Student: What is the target, and where does the binder sit?

Tutor: It is a STAS domain-containing protein from Amycolatopsis. The binder, a nanobody, lies against its beta strands and neighbouring loops. Every structure and binding outcome here is predicted rather than measured.

Student: The target sequence is: MSRPTKGTAVVKANGEVDLGTAPRLWDMLSQRLHGSGTTVIVNLSELEFFGATGVRVLERAQLLAEDRHTLLFVFPGECRSARRMLDLCDREALHVL

The starting nanobody, numbered sequentially rather than by an antibody scheme, is: QVQLQESGGGLVQPGGSLRLSCAASGFTLSNSNVYWVRQAPGEGREWVSVIMPPRDKKYYADSVKGRFTIARDNVKNTLYLLMDSLKSDDTAVYYCAAIIIPEDDNDISLHWGQGTQVTVSS

Co-folded model of the target and the binder:
Amino acid sequence: MSRPTKGTAVVKANGEVDLGTAPRLWDMLSQRLHGSGTTVIVNLSELEFFGATGVRVLERAQLLAEDRHTLLFVFPGECRSARRMLDLCDREALHVL
Amino acid sequence: QVQLQESGGGLVQPGGSLRLSCAASGFTLSNSNVYWVRQAPGEGREWVSVIMPPRDKKYYADSVKGRFTIARDNVKNTLYLLMDSLKSDDTAVYYCAAIIIPEDDNDISLHWGQGTQVTVSS
């Protein structure tokens, strides 16, 4: 799931992120953001689908990251639904790679 | 091979200024997500500032907003951190970091420099 490096964690999501699965993504992200790291990278590149509920999870995670003084990066890669959703939101609120 | 080398650290009085440099080789900074992280003695690492392509959007941690400026010189392939109004709390080793995404790969790679010491003391 993640590659531990000097304060950096990678959360790689697989399958689909929709209304039913978004809570699982939140659980994964919140666990890493409550850790002692300085950087978390959410890797969405291998997802089959990423919907609007996923964006809400990322926005919530960004608020938590700010509270924890952690830098949260979002990597959509070649996942077109993730790229589309992130283009439709205010990208300045998220650090999209 | 990818390398990042920081320089420009030193001892400065409170209220002073420093410019840190991060010379990159083995990749092009203009197409990369690059950022500064710092680590104070006995503390964990804290991100400081990020510059992200393609629009070179700049982000700053709340603790440094209005005092620090991140900049990129594409001709010199060098990342800078301009630090003004320095405070004792800014004392730390400052690291340059890059997130590189290979053109035909869904993986990412992270690269770190060795760090440069900044000490703010009267």

How do they meet?

Tutor: The binder's Tyr35, Trp47, Val50, Met52, Ile99, Ile101 and Ile108 cover a hydrophobic target surface of Ile41, Leu71, Phe73, Phe75 and Leu97. This design is our first template, meaning the best so far, from which each mutant is made.

Student: What does Asn33→Ile + Asn106→Lys do?

Tutor: It is predicted to destabilize the complex greatly. In the template, Asn33 of CDR1 touches target Leu97, and Asn106 of CDR3 makes a backbone hydrogen bond to target Ser45. The mutant cannot be placed reliably, so the cause stays open.

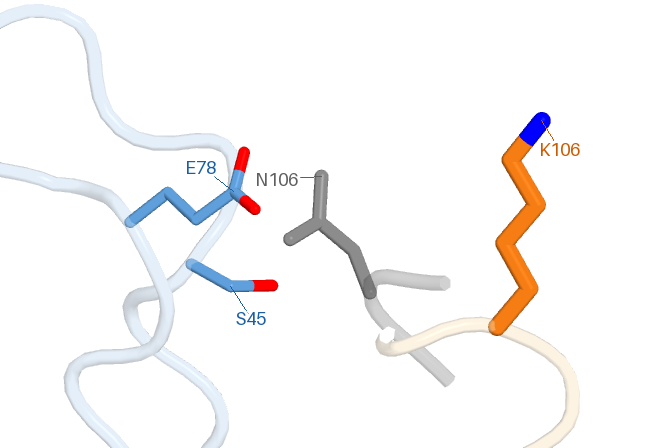
Asn106→Lys laid onto the template's pose near target Ser45 and Glu78, with the old side chain gray, the new one orange and target residues blue. These views use one predicted model apiece and draw its polar contacts as dashes; some don't hold up in repeat predictions, and the text doesn't count them.

Student: And Asn33→Pro + Lys57→Arg?

Tutor: Predicted stability is about unchanged, so the template stays. Proline still rests on target Leu97. In CDR2, Arg57 gives up lysine's salt bridge to target Glu92 and only grazes Val96, while binder Asn106 loses its backbone bond. These polar links seem dispensable here.

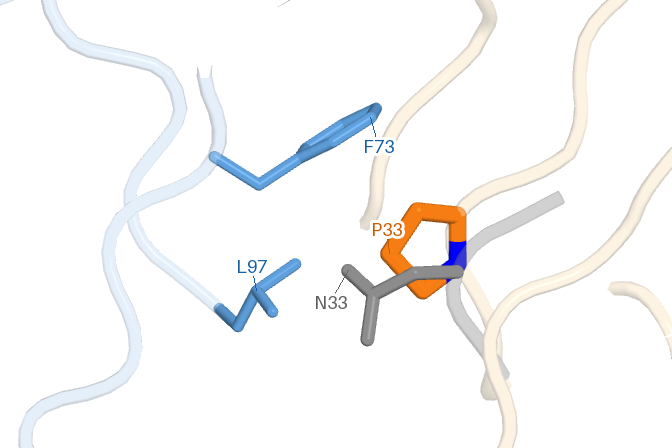
Asn33→Pro beside target Phe73 and Leu97.

Student: What about Asn33→Gly + Ile99→Tyr + Asp107→Ser?

Tutor: Strong destabilization is predicted, with no trustworthy pose. Ile99 of CDR3 had nestled against target Ile41, Phe73 and Leu97, while Asp107 had no lasting contact. Tyrosine may crowd that patch, or glycine may loosen CDR1.

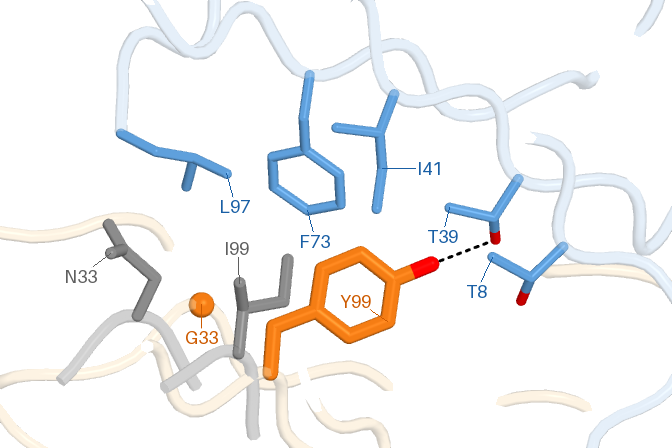
Ile99→Tyr + Asn33→Gly with target Ile41, Phe73 and Leu97.

Student: How does Met52→Gln + Lys57→Tyr fare?

Tutor: It is predicted to destabilize the complex, and its placement is uncertain. Glutamine is similar to methionine in size but polar, plausibly a poor match for Met52's spot against target Phe73, His95 and Leu97. Tyrosine also removes the charge that paired with target Glu92.

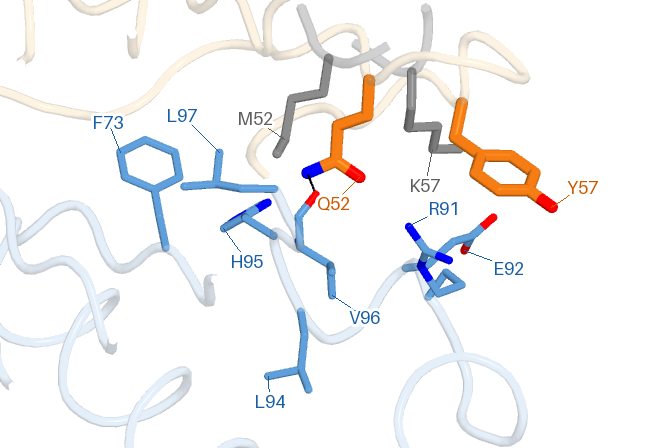
Met52→Gln + Lys57→Tyr with target Phe73, Glu92, His95 and Leu97.

Student: And Val34→Met + Ser109→Pro?

Tutor: The prediction is a destabilized complex without a dependable pose. Neither original residue steadily touches the target, so contacts don't explain it.

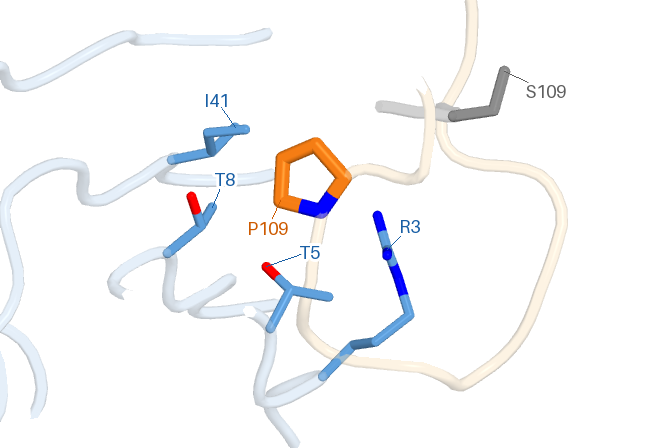
Ser109→Pro laid onto the template's pose near target Thr8 and Ile41.

Student: What happens with Lys57→Arg + Leu110→Val?

Tutor: This is predicted to stabilize the complex and becomes the template. Arg57 trades the salt bridge for a hydrogen bond to target Val96's backbone, despite nearing positive Arg91. In CDR3, Val110 keeps leucine's contact with target Thr8. Binder Trp47 and Tyr59 gain packing on target His69 and Glu92, respectively. Neither substitution can take sole credit.

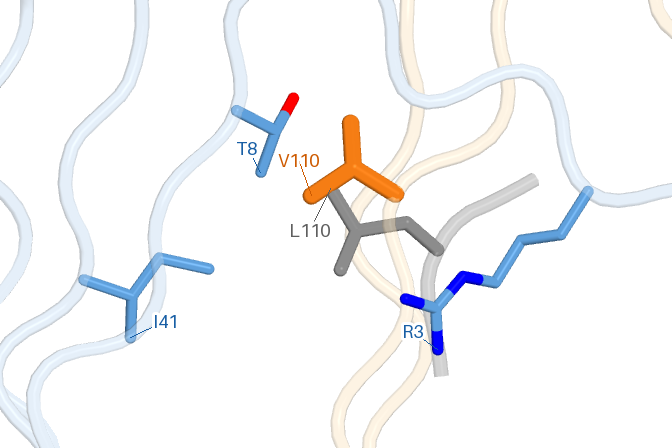
Leu110→Val near target Arg3, Thr8 and Ile41.

Student: And Leu29→Val + Asp105→His?

Tutor: The complex is predicted to be about as stable as before, and neither is kept. Neither position holds a target contact before or after, though binder Tyr59 slips off target Glu92.

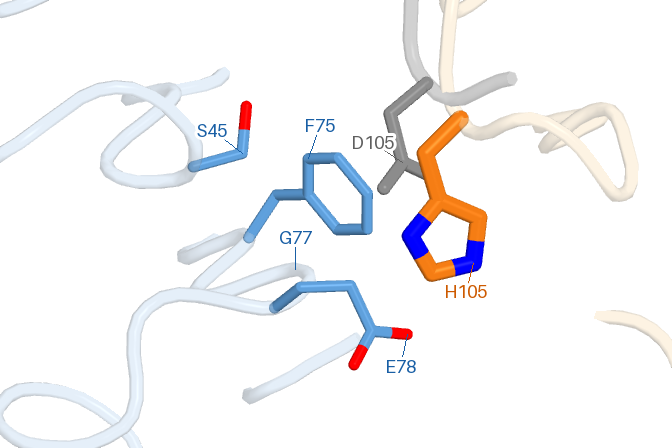
Asp105→His near target Ser45, Phe75 and Glu78.

Student: What of Ile108→Val + Val110→Asp?

Tutor: Stabilization is predicted, so both enter the template. The smaller Val108 still meets target Ile41 and Phe75 and adds Asn43. Asp110 stays against target Thr8 and now hydrogen-bonds to it, which valine's side chain cannot do. These gains may outweigh some packing lost by binder Ile99 and Ile101.

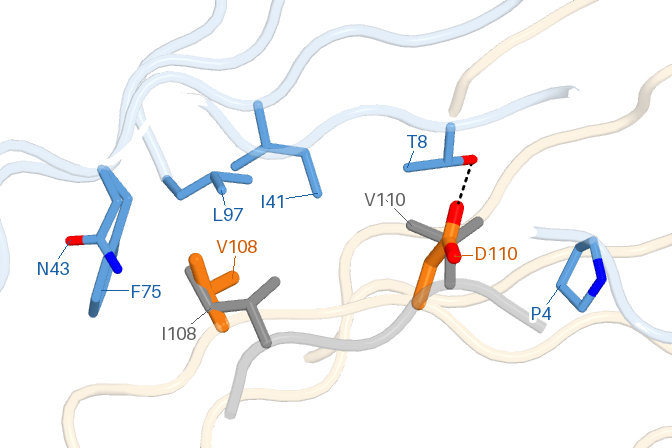
Ile108→Val + Val110→Asp with target Thr8, Ile41, Asn43 and Phe75.

Student: How about Glu103→Pro + Asp105→His + Asn106→Arg?

Tutor: Together they are predicted to stabilize the complex, giving a new template. His105 hydrogen-bonds to target Glu78, which aspartate would tend to repel. Arg106 keeps a backbone bond to target Asn43, restores the one to Ser45 and leans on Glu46. Pro103 makes no steady contact but may shape CDR3. His105 found no partner earlier, so it probably depends on these neighbours.

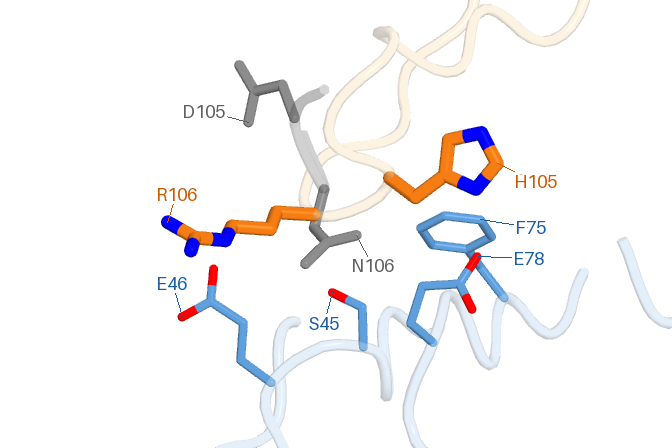
Asn106→Arg + Asp105→His with target Ser45, Glu46 and Glu78.

Student: And Leu29→Val + Asp110→Val?

Tutor: That pair is predicted to destabilize the complex. Val110 touches target Thr8 without the hydrogen bond, and binder Val108 leaves target Asn43. Position 29 stays out of contact, making the loss of aspartate the likelier cause.

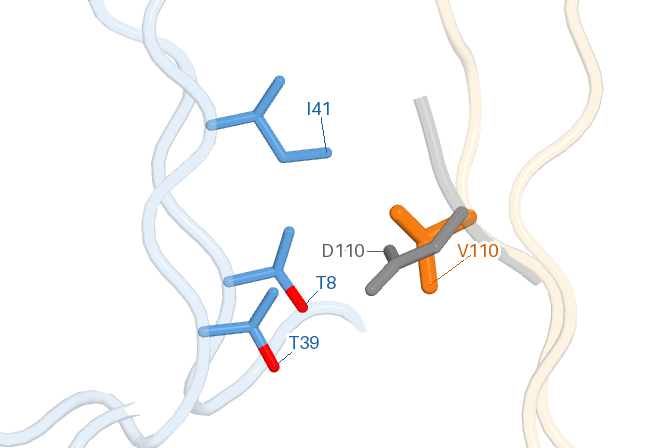
Asp110→Val near target Thr8, Thr39 and Ile41.

Student: What does Arg57→Lys + Arg106→Met + Val108→Ser do?

Tutor: It is predicted to destabilize the complex severely, leaving no credible pose. Serine may be too small and polar for target Ile41 and Phe75, and methionine removes a positive charge beside target Glu46, but the effects cannot be separated.

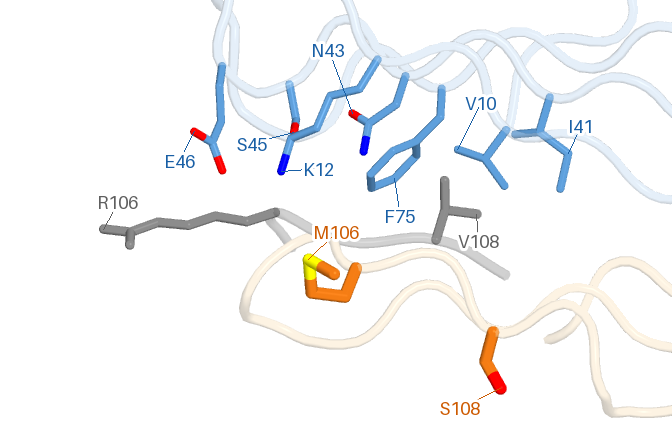
Arg106→Met + Val108→Ser laid onto the template's pose near target Ile41, Asn43, Glu46 and Phe75.

Student: And Val50→Ile + Tyr59→Asp + Arg106→His?

Tutor: A large destabilization is predicted. In CDR2, Ile50 keeps target Phe73 but loses Leu71, and Asp59 hydrogen-bonds to target His95 where tyrosine packed. His106 retains the backbone bonds but leaves target Glu46. New hydrogen bonds, here and elsewhere, apparently fail to repay the lost packing.

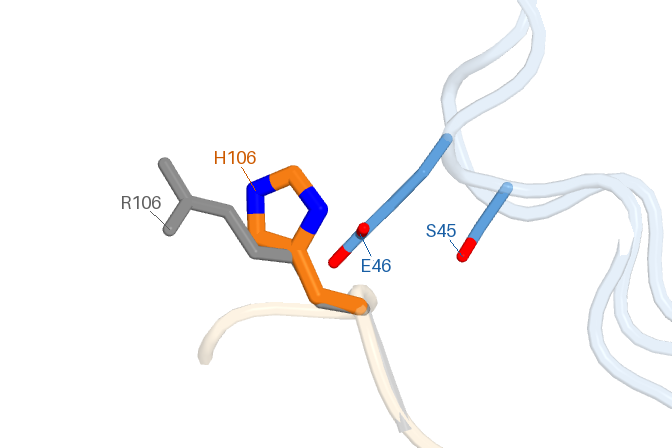
Arg106→His beside target Ser45 and Glu46.

Student: What about Tyr59→Arg + Asp107→Leu + Ser109→Pro?

Tutor: This is predicted to destabilize the complex sharply, and the pose moves. Arg59 bonds to target Glu66 and His95, while Pro109 loses a faint touch on target Ile41. Leu107 exchanges a salt bridge with target Lys12 for packing on Ile41, Asn43 and Phe75. Binder His105 and Arg106 lose their hydrogen bonds, suggesting that CDR3 is pulled out of alignment.

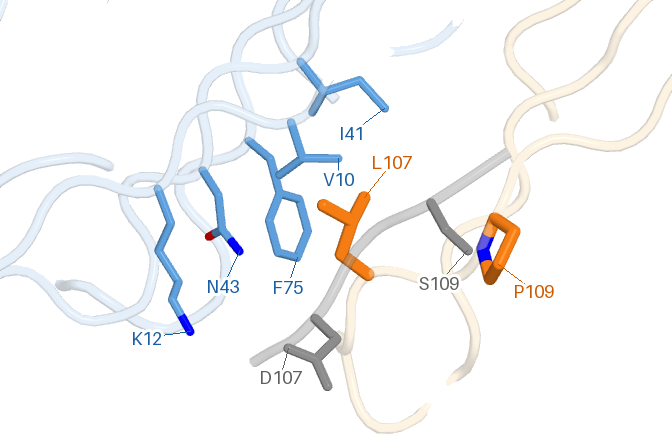
Asp107→Leu + Ser109→Pro with target Lys12, Ile41, Asn43 and Phe75.

Student: And Pro54→Lys + Asp110→Val?

Tutor: The complex is predicted to be greatly destabilized, even though binder Arg57 gains a salt bridge to target Glu92. Hydrogen bonds to target Thr8 and Glu78 disappear. Position 54 contacts nothing steadily either way, but its proline may brace CDR2.

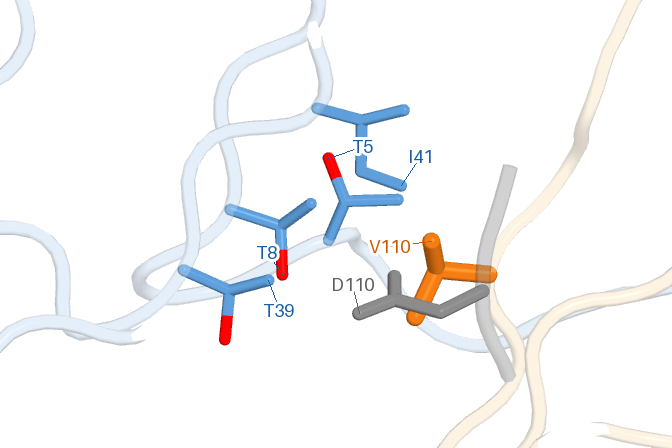
Asp110→Val near target Thr5, Thr8, Thr39 and Ile41.

Student: How does Tyr35→Met + Arg106→Leu fare?

Tutor: Predictions show heavy destabilization and a shifted binder. Tyr35 of CDR1 had hydrogen-bonded to target Thr39 and covered Leu71 and Phe73; methionine merely brushes Thr39 and Leu71. Leu106 loses the backbone bonds and just skims target Lys12. Both anchor points seem to loosen.

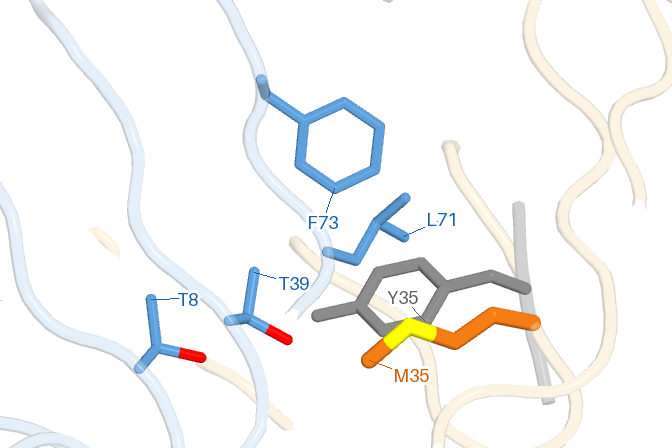
Tyr35→Met with target Thr39, Leu71 and Phe73.

Student: And Ile101→Phe + Arg106→Pro?

Tutor: These are predicted to destabilize the complex drastically. Phe101 loses isoleucine's contact with target Phe75, and Pro106 lets go of target Asn43, Ser45 and Glu46. Proline has no backbone NH to donate, which probably suits this position badly, though phenylalanine's bulk may contribute.

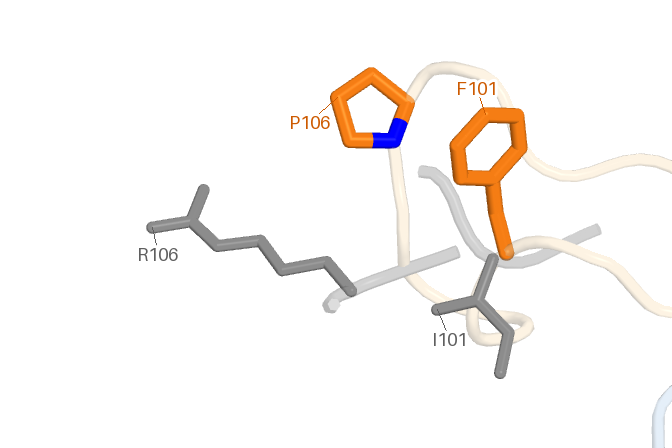
Arg106→Pro + Ile101→Phe, with the template laid onto the new pose and no target residue near enough to draw.

Student: What of Tyr35→Phe + Arg57→Gln?

Tutor: Major destabilization is predicted. Phe35 preserves the ring's packing but lacks the hydroxyl that bonded to target Thr39. Gln57 removes the like charge near target Arg91 and hardly reaches Glu92, while CDR3 loses bonds to target Asn43 and Glu78. The hydroxyl may matter, but it is not tested alone.

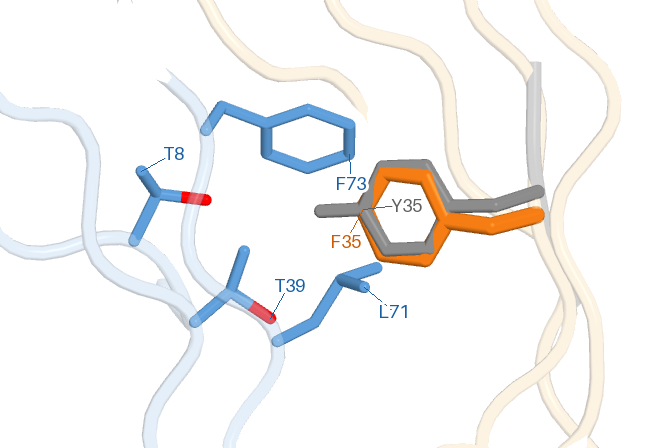
Tyr35→Phe with target Thr39, Leu71 and Phe73.

Student: And Met52→Val + Arg57→His + Tyr59→Ile?

Tutor: This mutant is predicted to destabilize the complex strongly. Ile59 still meets target His95, but His57 has no steady partner, and Val52 loses target Phe73, His95 and Leu97. Valine is hydrophobic, yet probably too short to replace methionine.

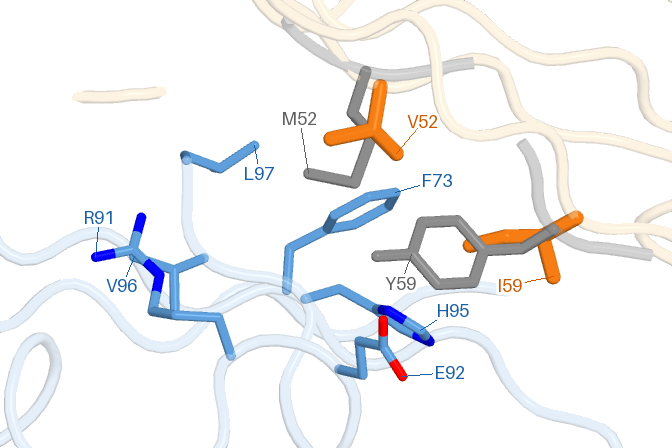
Met52→Val + Tyr59→Ile with target Phe73, His95 and Leu97.

Student: What does Val34→Leu + Pro102→Ser do?

Tutor: It is predicted to stabilize the complex and becomes the template. Neither position contacts the target steadily before or after, so the effect is presumably indirect. Binder His105 gains packing on target Glu78 and Arg106 a backbone bond to target Lys12, although Asp107 nears the like charge of target Glu46.

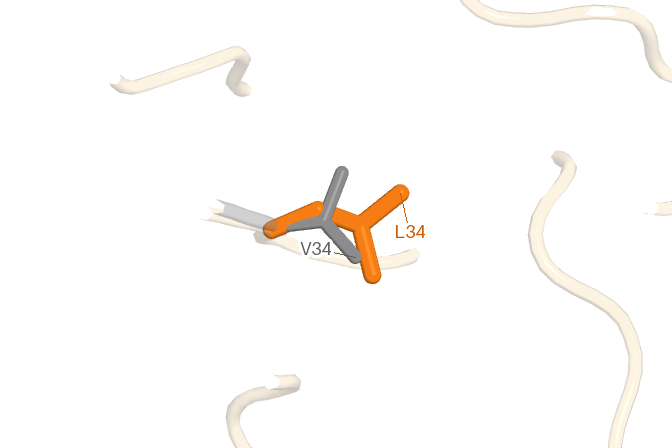
Val34→Leu, with no target residue near enough to draw.

Student: Which design is best overall?

Tutor: That one, with a confidently modelled interface and far greater predicted stability than the start. It carries Val34→Leu + Lys57→Arg + Pro102→Ser + Glu103→Pro + Asp105→His + Asn106→Arg + Ile108→Val + Leu110→Asp.

Its sequence is: QVQLQESGGGLVQPGGSLRLSCAASGFTLSNSNLYWVRQAPGEGREWVSVIMPPRDRKYYADSVKGRFTIARDNVKNTLYLLMDSLKSDDTAVYYCAAIIISPDHRDVSDHWGQGTQVTVSS

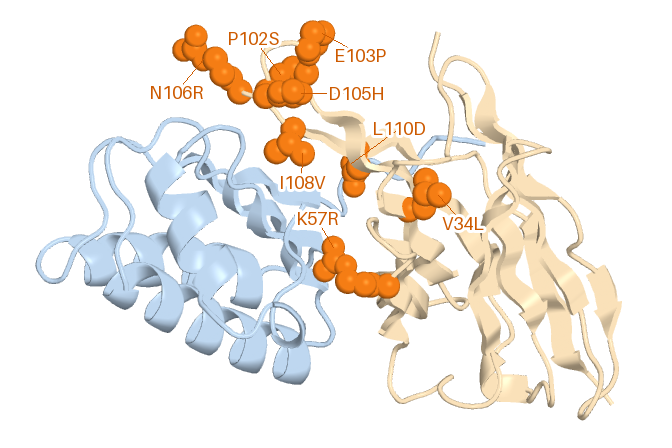
The final complex, with the target pale blue, the binder pale orange and side chains that differ from the start as orange spheres.

Student: So what does this target want from a binder?

Tutor: The predictions favor close hydrophobic cover of the target's Ile41, Leu71, Phe73, Phe75, His95 and Leu97. On the binder, that means Trp47, Val50, a long Met52, Tyr59, and branched Ile99, Ile101 and Val108, plus Tyr35, whose hydroxyl reaches target Thr39.

Around that patch, they favor matched polar groups in CDR3: His105 for target Glu78, Arg106 for target Glu46, Asp107 for target Lys12 and Asp110 for target Thr8, with backbone bonds linking position 106 to target Lys12, Asn43 and Ser45.

They disfavor mutants that put polar or bulkier residues into the hydrophobic patch, shorten Met52, or strip away those hydrogen bonds, even when new contacts appear. Because substitutions come in groups, each single-position preference remains an inference.